The target is a phosphopantetheine-binding protein from Streptomyces.

Target sequence: MTDETPDRPSIAEFLTAVVRGLGLEGTELDPDVPLGTQVSVESVRMIELAILLEEELGLDLPPDLDLRKCSPQELYGVLTG

Starting antibody Fv, with heavy (HC) and light (LC) chains each numbered sequentially: VH: EVQLVESGGGLIQPGGSLRLSCAASGLTSSRDRDSWVRQAPGKGLEWVSVIIGRRQRYYADSVKGRFTISRDNSKNTLYLQMNSLRAEDTAVYYCARLHGHLASWGQGTLVTVSS VL: DIQMTQSPSSLSASVGDRVTITCQASQDIYKSLNWYQQKPGKAPKLLIYDASNRATGVPSRFSGSGSGTDFTFTISSLQPEDIATYYCQQIPTFIGTFGQGTRLEIK

Predicted structure:
């Protein structure tokens, strides 16, 4: 995809980034299930995910958001809305 | 593990400003979680602020709007700009770095806010 | 805001005793909780990360357990050098609040 999508990644691109940032390559995440209930995630991986989202997708986390309590779909909506 | 050294503390009157610095002995990475944590005399640890990546910055409610965290990766230095200081900001201020599972803390710098 | 309630606030024990300190979060933080040791006049030192993992170089007598809201830190056999204040810290977001601390003294 060219630079004409700089303002919003697709849900598929987002899910790929989440899987990679959490170190879960090969895992298929359920977009409707909170991250913390479907995968076990170390706190260092949440930090790496936050950095990866900023660097690759231009997305910043809300200051009070607990990523483990969000489904990927909810997180996508919050970060891209 | 890196060595962290804080500086810039001192005595200041209420309403004043100070800028704290934290020099790191090793290169700063975008992967580092750099924090300021303070400890009032005889009290427990209180988280103050964190910076992650280039622009993700977060603050405790008690300092929002008055304190600004920043870092200059080319100088390996973390900063805390403290404005509108109050007596309750009196504390030893530590910088801390989390890189993977490695945590480094500086020795602290004392800030005293008093008439 | 997530509140961390740490108990007891102070504790006195003998060398060789098993020491237990607890920390309770006001919301479910999964396993996102660290334990720190702070000796008088010194900076804190990370002992346990993500509820149960010992940091590099930390003696095996230190351990942690728990998930959700209830967390336990244990020293299996207290040593004289363990005199310190111990803090828990929640880290499920980038905002990381500390418990009030537990001062540990040796009889």
């Amino acid at each position: 995809m060219t630079d004409e999508t700089p303002d919003r990644p697709s849900i598929a691109e987002f899910l790929t980034a989440v899987v990679r940032g959490l170190g879960l390559e090969g895992t298929e995440l359920d977009p409707d299930v909170p991250l913390g209930t479907q995968v076990s995630v170390e706190s260092v991986r949440m930090i790496e995910l936050a950095i990866l989202l900023e660097e690759e997708l231009g997305l910043d986390l809300p200051p009070d958001l607990d990523l483990r309590k969000c489904s990927p779909q909810e997180l996508y909506g919050v970060l891209t809305g | 593990e890196v060595q962290l050294v804080e500086s810039g503390g001192g005595l200041i009157q209420p309403g004043g400003s100070l800028r704290l610095s934290c020099a790191a002995s090793g290169l700063t990475s975008s992967r580092d979680r750099d924090s300021w944590v303070r400890q009032a005399p005889g009290k427990g640890l209180e988280w103050v602020s964190v910076i992650i990546g280039r622009r993700q910055r977060y603050y405790a409610d008690s300092v929002k709007g008055r304190f600004t965290i920043s870092r200059d990766n080319s100088k390996n230095t973390l900063y805390l700009q403290m404005n509108s200081l109050r007596a309750e900001d009196t504390a030893v201020y530590y910088c801390a770095r989390l890189h993977g599972h490695l945590a480094s803390w500086g020795q602290g710098t004392l800030v005293t806010v008093s008439s | 805001d997530i509140q961390m309630t740490q108990s007891p606030s102070s504790l006195s024990a003998s060398v060789g005793d098993r020491v237990t300190i607890t920390c309770q979060a006001s919301q479910d933080i999964y396993k996102s909780l660290n334990w720190y040791q702070q000796k008088p006049g010194k900076a804190p030192k990370l002992l346990i990360y993500d509820a149960s993992n010992r940091a590099t170089g930390v003696p095996s007598r230190f351990s942690g357990s728990g998930s959700g809201t209830d967390f336990t830190f244990t020293i299996s056999s207290l040593q004289p050098e363990d005199i310190a204040t111990y803090y828990c810290q929640q880290i499920p977001t980038f905002i990381g609040t500390f418990g009030q601390g537990t001062r540990l003294e040796i009889k």

Every structure and binding outcome here is a computer prediction, not a measurement.

## Round 1: HC 52 and LC 30

We begin with HC p.Ile52Glu and LC p.Tyr30Lys, and computed binding drops sharply. HC Ile52 normally rests on target Ile51, while LC Tyr30 hydrogen-bonds to target Ser40 and lies against Arg68. The mutant cannot be placed reliably. Charge beside a hydrophobic residue, or lysine beside arginine, could be responsible. We keep the starting design.

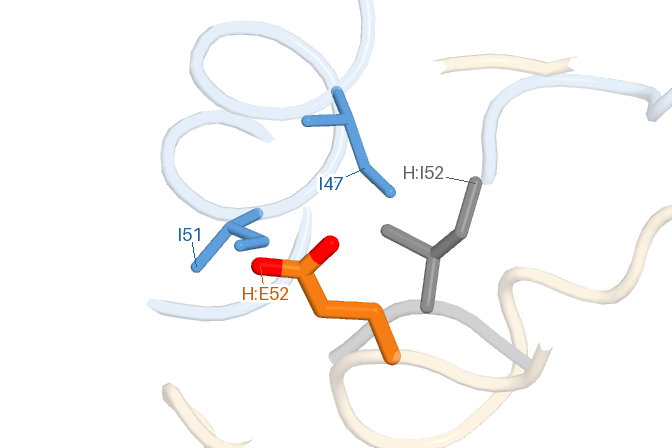
HC p.Ile52Glu near target Ile47 and Ile51, with the old side chain gray, the new one orange and target residues blue. Here and below, any dashes link polar atoms that lie close in one sampled model; a bond that most other predictions lack is treated as absent in the text.

## Round 2: HC 31 and LC 95

With HC p.Arg31Lys and LC p.Ile95Arg, the modelled interface holds about level. HC Lys31 leans on target Ile51, as the arginine does. LC Arg95 gives up isoleucine's contact with target Pro63 and only grazes Asp64, forming no salt bridge. Neither mutation is kept.

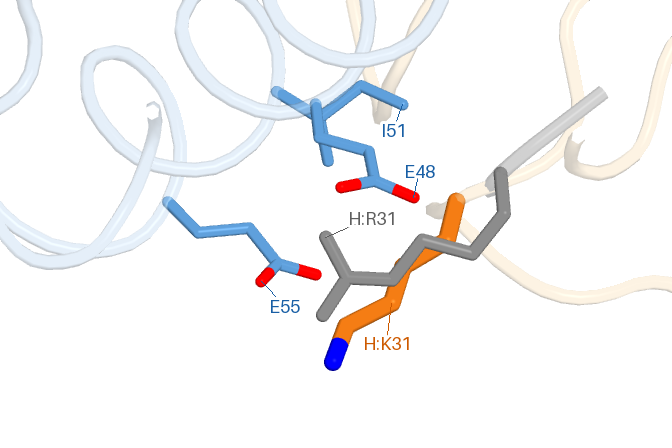
HC p.Arg31Lys with target Glu48, Ile51 and Glu55.

## Round 3: HC 33 and HC 52

Next come HC p.Arg33Tyr and HC p.Ile52Leu, and computed binding goes up. The partners stay the same: target Ile47 for HC 33, and Ile51 for HC 52. An uncharged ring plausibly suits this hydrophobic helix face better than arginine, though we cannot separate the two mutations. Elsewhere, LC Tyr30 reaches target Lys69, and LC Thr93 hydrogen-bonds to the target's Leu65 backbone. This becomes the running best.

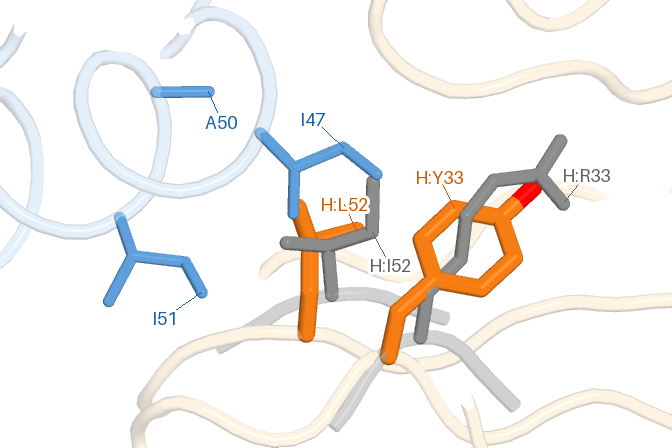
HC p.Arg33Tyr and HC p.Ile52Leu beside target Ile47, Ala50 and Ile51.

## Round 4: HC 56 and HC 101

When we try HC p.Gln56Glu and HC p.His101Tyr, the modelled interface deteriorates. HC Tyr101 preserves histidine's contacts with target Glu42 and Val44. HC Glu56, however, loses glutamine's hydrogen bond to the target's Ala50 backbone and brings negative charge near Glu54 and Asp60. Repulsion is the likely cost, and we discard the pair.

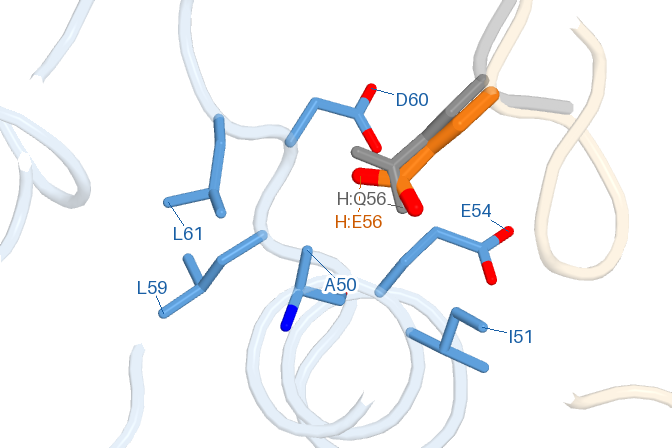
HC p.Gln56Glu among target Ala50, Glu54 and Asp60.

## Round 5: LC 32 and LC 94

LC p.Ser32Asp with LC p.Phe94Met leaves computed binding essentially unchanged. At LC 32, a hydrogen bond to target Arg68 becomes a salt bridge. LC Met94 retains phenylalanine's contacts with target Leu61 and Pro63 but loses Ala50, and LC Asp50 and Thr93 lose hydrogen bonds to the target backbone. Gains and losses may cancel. The running best stands.

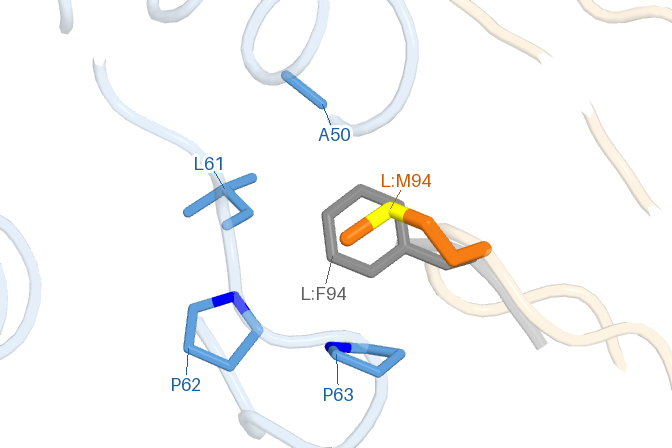
LC p.Phe94Met near target Ala50, Leu61 and Pro63.

## Round 6: HC 53 and HC 58

Now take HC p.Gly53Tyr and HC p.Tyr58Leu: computed binding goes down. HC Tyr53 covers target Ile51, Glu54 and Glu55, where glycine makes little contact. HC Leu58 still meets target Pro63 but lacks the hydroxyl to hydrogen-bond with the Leu61 backbone. HC Gln56 also switches backbone partners, from target Ala50 to Leu61. The added bulk apparently fails to compensate, and both mutations are dropped.

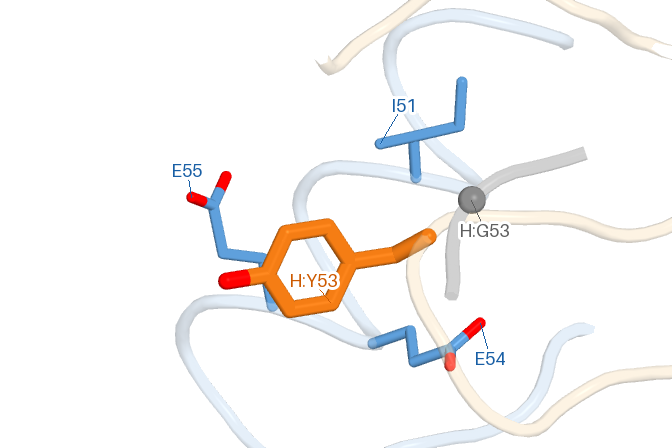
HC p.Gly53Tyr with target Ile51, Glu54 and Glu55.

## Round 7: HC 30 and LC 29

After HC p.Ser30Lys and LC p.Ile29Leu, the modelled interface is much the same. HC Lys30 loses serine's hydrogen bond to target Glu55 and merely brushes it, despite their opposite charges. LC 29 bonds to target Arg68 through its own backbone, which leucine can do too. We keep neither.

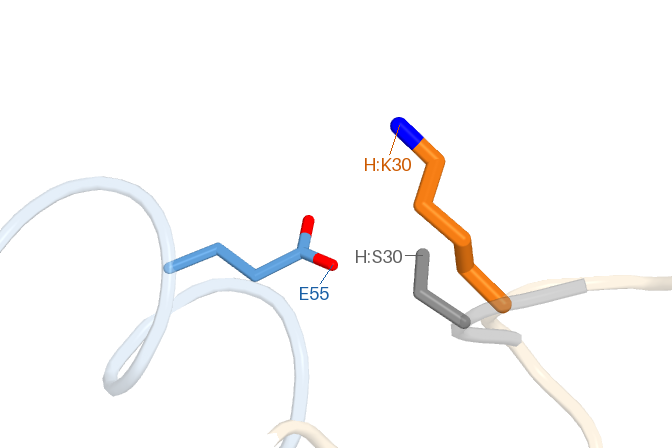
HC p.Ser30Lys beside target Glu55.

## Round 8: LC 92 and LC 95

We combine LC p.Pro92Ala with LC p.Ile95Arg, and the modelled interface improves. LC 95 trades packing on target Pro63 for a salt bridge with Asp64, which it does not make in round 2. LC Ala92, like the proline, touches the target only lightly, but may let the loop settle differently. HC Arg31 also gains a salt bridge to target Glu55, so the credit is uncertain. Both mutations enter the running best.

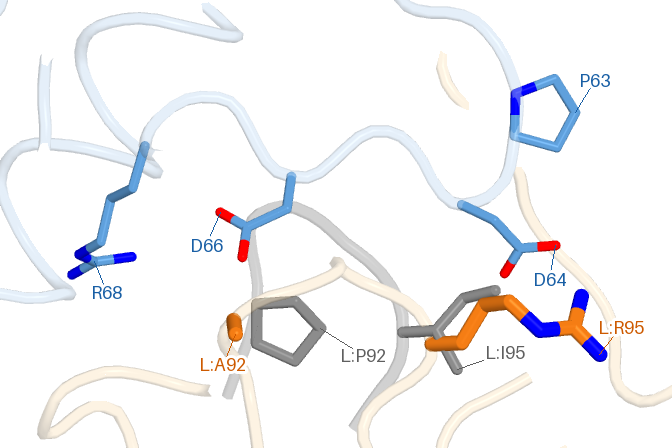
LC p.Pro92Ala and LC p.Ile95Arg near target Pro63, Asp64, Asp66 and Arg68.

## Round 9: HC 33 and HC 58

For HC p.Tyr33His with HC p.Tyr58Leu, computed binding falls steeply. HC His33 still contacts target Ile47, with a smaller, more polar ring. HC Leu58 again forfeits the hydrogen bond to the target's Leu61 backbone, and HC Gln56 again loses its bond to target Ala50. Two setbacks with this leucine suggest that HC Tyr58 matters, though neither isolates it. Both tyrosines stay.

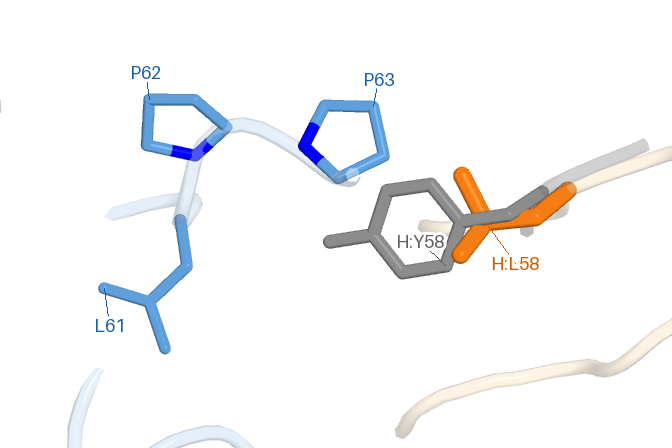
HC p.Tyr58Leu against target Leu61, Pro62 and Pro63.

## Round 10: HC 100 and LC 30

HC p.Gly100Ile and LC p.Tyr30Trp together bring computed binding down. LC Trp30 keeps tyrosine's packing on target Gly36, Arg68 and Lys69, and adds a hydrogen bond to the Gly36 backbone. HC Ile100, like glycine, only skims target Val44, and now Glu48 too. These contacts do not explain the decline. The running best is unchanged.

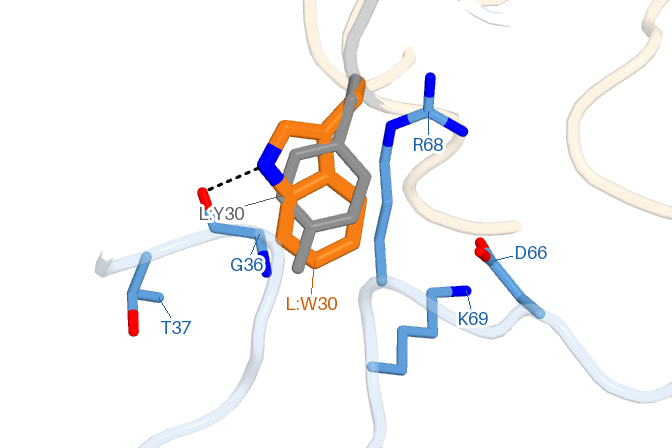
LC p.Tyr30Trp with target Gly36, Arg68 and Lys69.

## Round 11: HC 31 and LC 32

Pair HC p.Arg31Lys with LC p.Ser32Asp, and computed binding rises. HC 31 exchanges its salt bridge with target Glu55 for packing on Glu48. LC 32 replaces hydrogen bonds to target Ser43 and Arg68 with a salt bridge to Arg68, a plausible source of the gain. Each mutation appears earlier in a pair that makes no difference, so context seems to matter. We carry both forward.

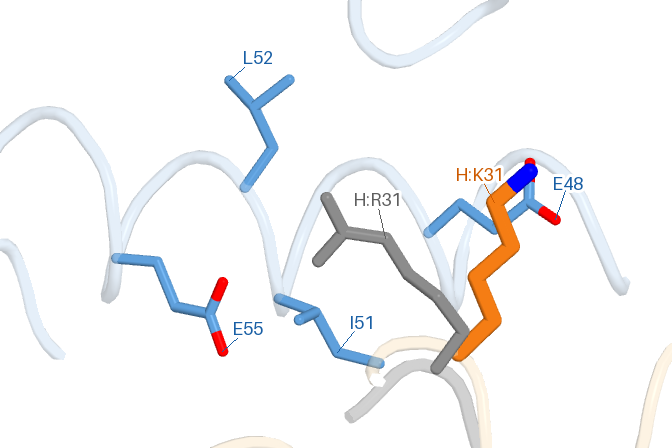
HC p.Arg31Lys near target Glu48, Ile51 and Glu55.

## Round 12: HC 32 and HC 52

With HC p.Asp32Gly and HC p.Leu52Thr, the modelled interface deteriorates badly. In the running best, both positions sit lightly against target Ile51, with HC Leu52 also near Ile47 and Ala50. The mutant has no dependable placement. Glycine may loosen its loop, or threonine may be too small and polar here, echoing the glutamate of round 1. Neither is retained.

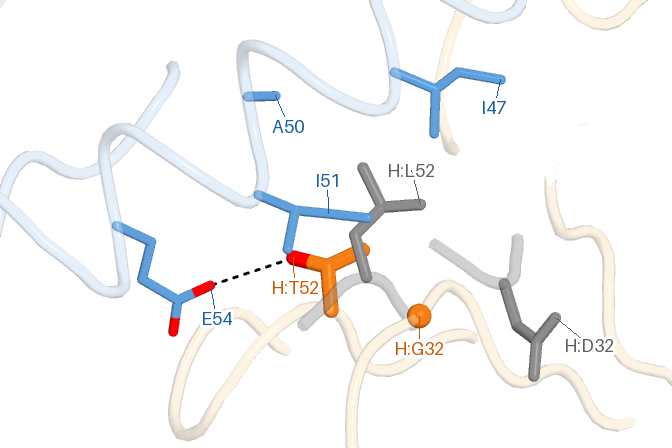
HC p.Asp32Gly and HC p.Leu52Thr by target Ile47, Ala50 and Ile51.

## Round 13: HC 53 and HC 56

HC p.Gly53Asn and HC p.Gln56Tyr send computed binding far down. Beforehand, HC Gly53 lies just off the target helix, while HC Gln56 hydrogen-bonds to the target's Ala50 backbone and rests on Glu54. Afterwards, the complex is too uncertain to read contacts from. Larger side chains may crowd this loop or distort its turn. We stay with the running best.

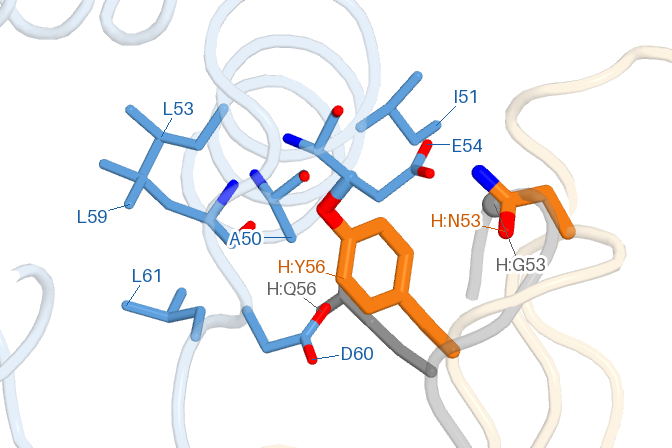
HC p.Gly53Asn and HC p.Gln56Tyr near target Ala50, Ile51, Glu54 and Asp60.

## Round 14: LC 32 and LC 92

We introduce LC p.Asp32Arg and LC p.Ala92Gly, and the modelled interface deteriorates markedly. Reversing the charge at LC 32 removes its salt bridge to target Arg68, and the arginine lies on Val44 instead. LC Gly92 loses alanine's light contact with the target, and HC His101 loses its hydrogen bond to target Glu42. Repulsion from Arg68 may drive this rearrangement. The pair is set aside.

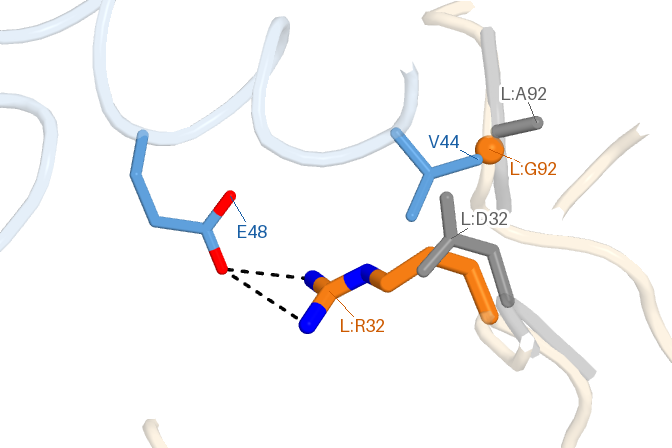
LC p.Asp32Arg and LC p.Ala92Gly with target Val44 and Glu48, the old binder laid onto the new pose.

## Round 15: LC 94 and LC 96

With LC p.Phe94Met and LC p.Gly96Ser, computed binding goes up. LC 94 leaves target Ala50 and Leu61 for Pro63, adding a backbone-to-backbone hydrogen bond absent in round 5. LC 96 makes no lasting target contact as either residue, so any effect is probably through loop shape. HC Leu52 also settles onto target Ile51, and HC Gln56 onto Asp60. Both mutations are kept.

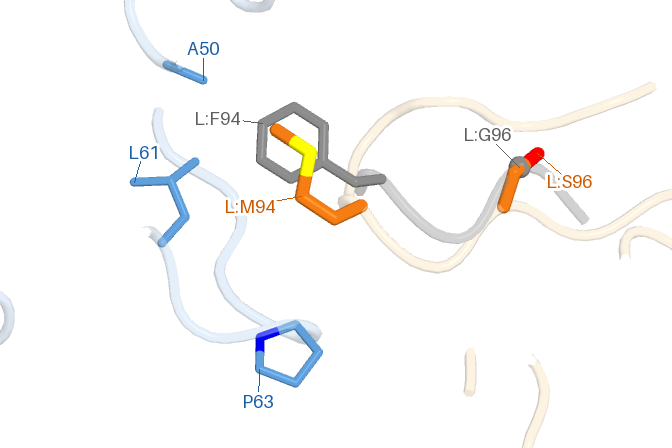
LC p.Phe94Met and LC p.Gly96Ser with target Ala50, Leu61 and Pro63.

## What this target wants

The round 15 design is the best overall, with a confidently modelled interface and predicted binding far above the start. It carries HC p.Arg31Lys, p.Arg33Tyr and p.Ile52Leu, plus LC p.Ser32Asp, p.Pro92Ala, p.Phe94Met, p.Ile95Arg and p.Gly96Ser.

Its sequence is: VH: EVQLVESGGGLIQPGGSLRLSCAASGLTSSKDYDSWVRQAPGKGLEWVSVILGRRQRYYADSVKGRFTISRDNSKNTLYLQMNSLRAEDTAVYYCARLHGHLASWGQGTLVTVSS VL: DIQMTQSPSSLSASVGDRVTITCQASQDIYKDLNWYQQKPGKAPKLLIYDASNRATGVPSRFSGSGSGTDFTFTISSLQPEDIATYYCQQIATMRSTFGQGTRLEIK

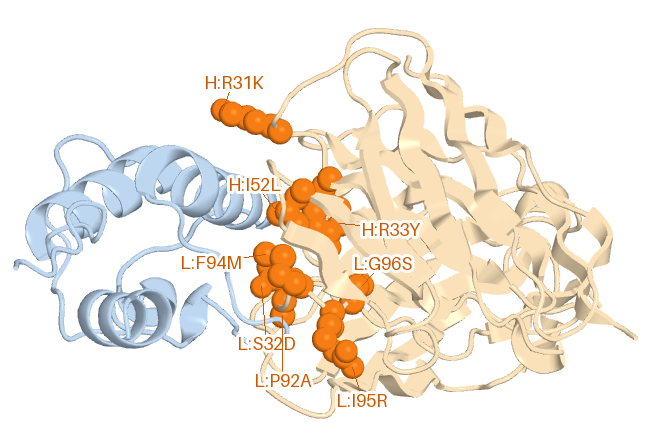
The whole final complex, target pale blue and binder pale orange, with side chains that differ from the start as orange spheres.

Because mutations come in pairs, individual preferences remain inferences. The predictions favor hydrophobic cover for target Ile47 and Ile51, from HC Tyr33 and Leu52. They favor hydrogen-bond donors to the target's Ala50 and Leu61 backbone, from HC Gln56 and Tyr58. They also favor matched charges: HC Arg55 at target Asp60, LC Arg95 at target Asp64, and LC Asp32 at target Arg68. LC Tyr30 lays its ring against target Arg68 and Lys69, while LC Met94 fits target Pro63 in the final loop.

The predictions argue against polar residues at HC 52, replacing HC Gly53 or Tyr58, and putting negative charge at HC 56 or positive charge at LC 32. Nor do they reward bulk merely for adding contacts.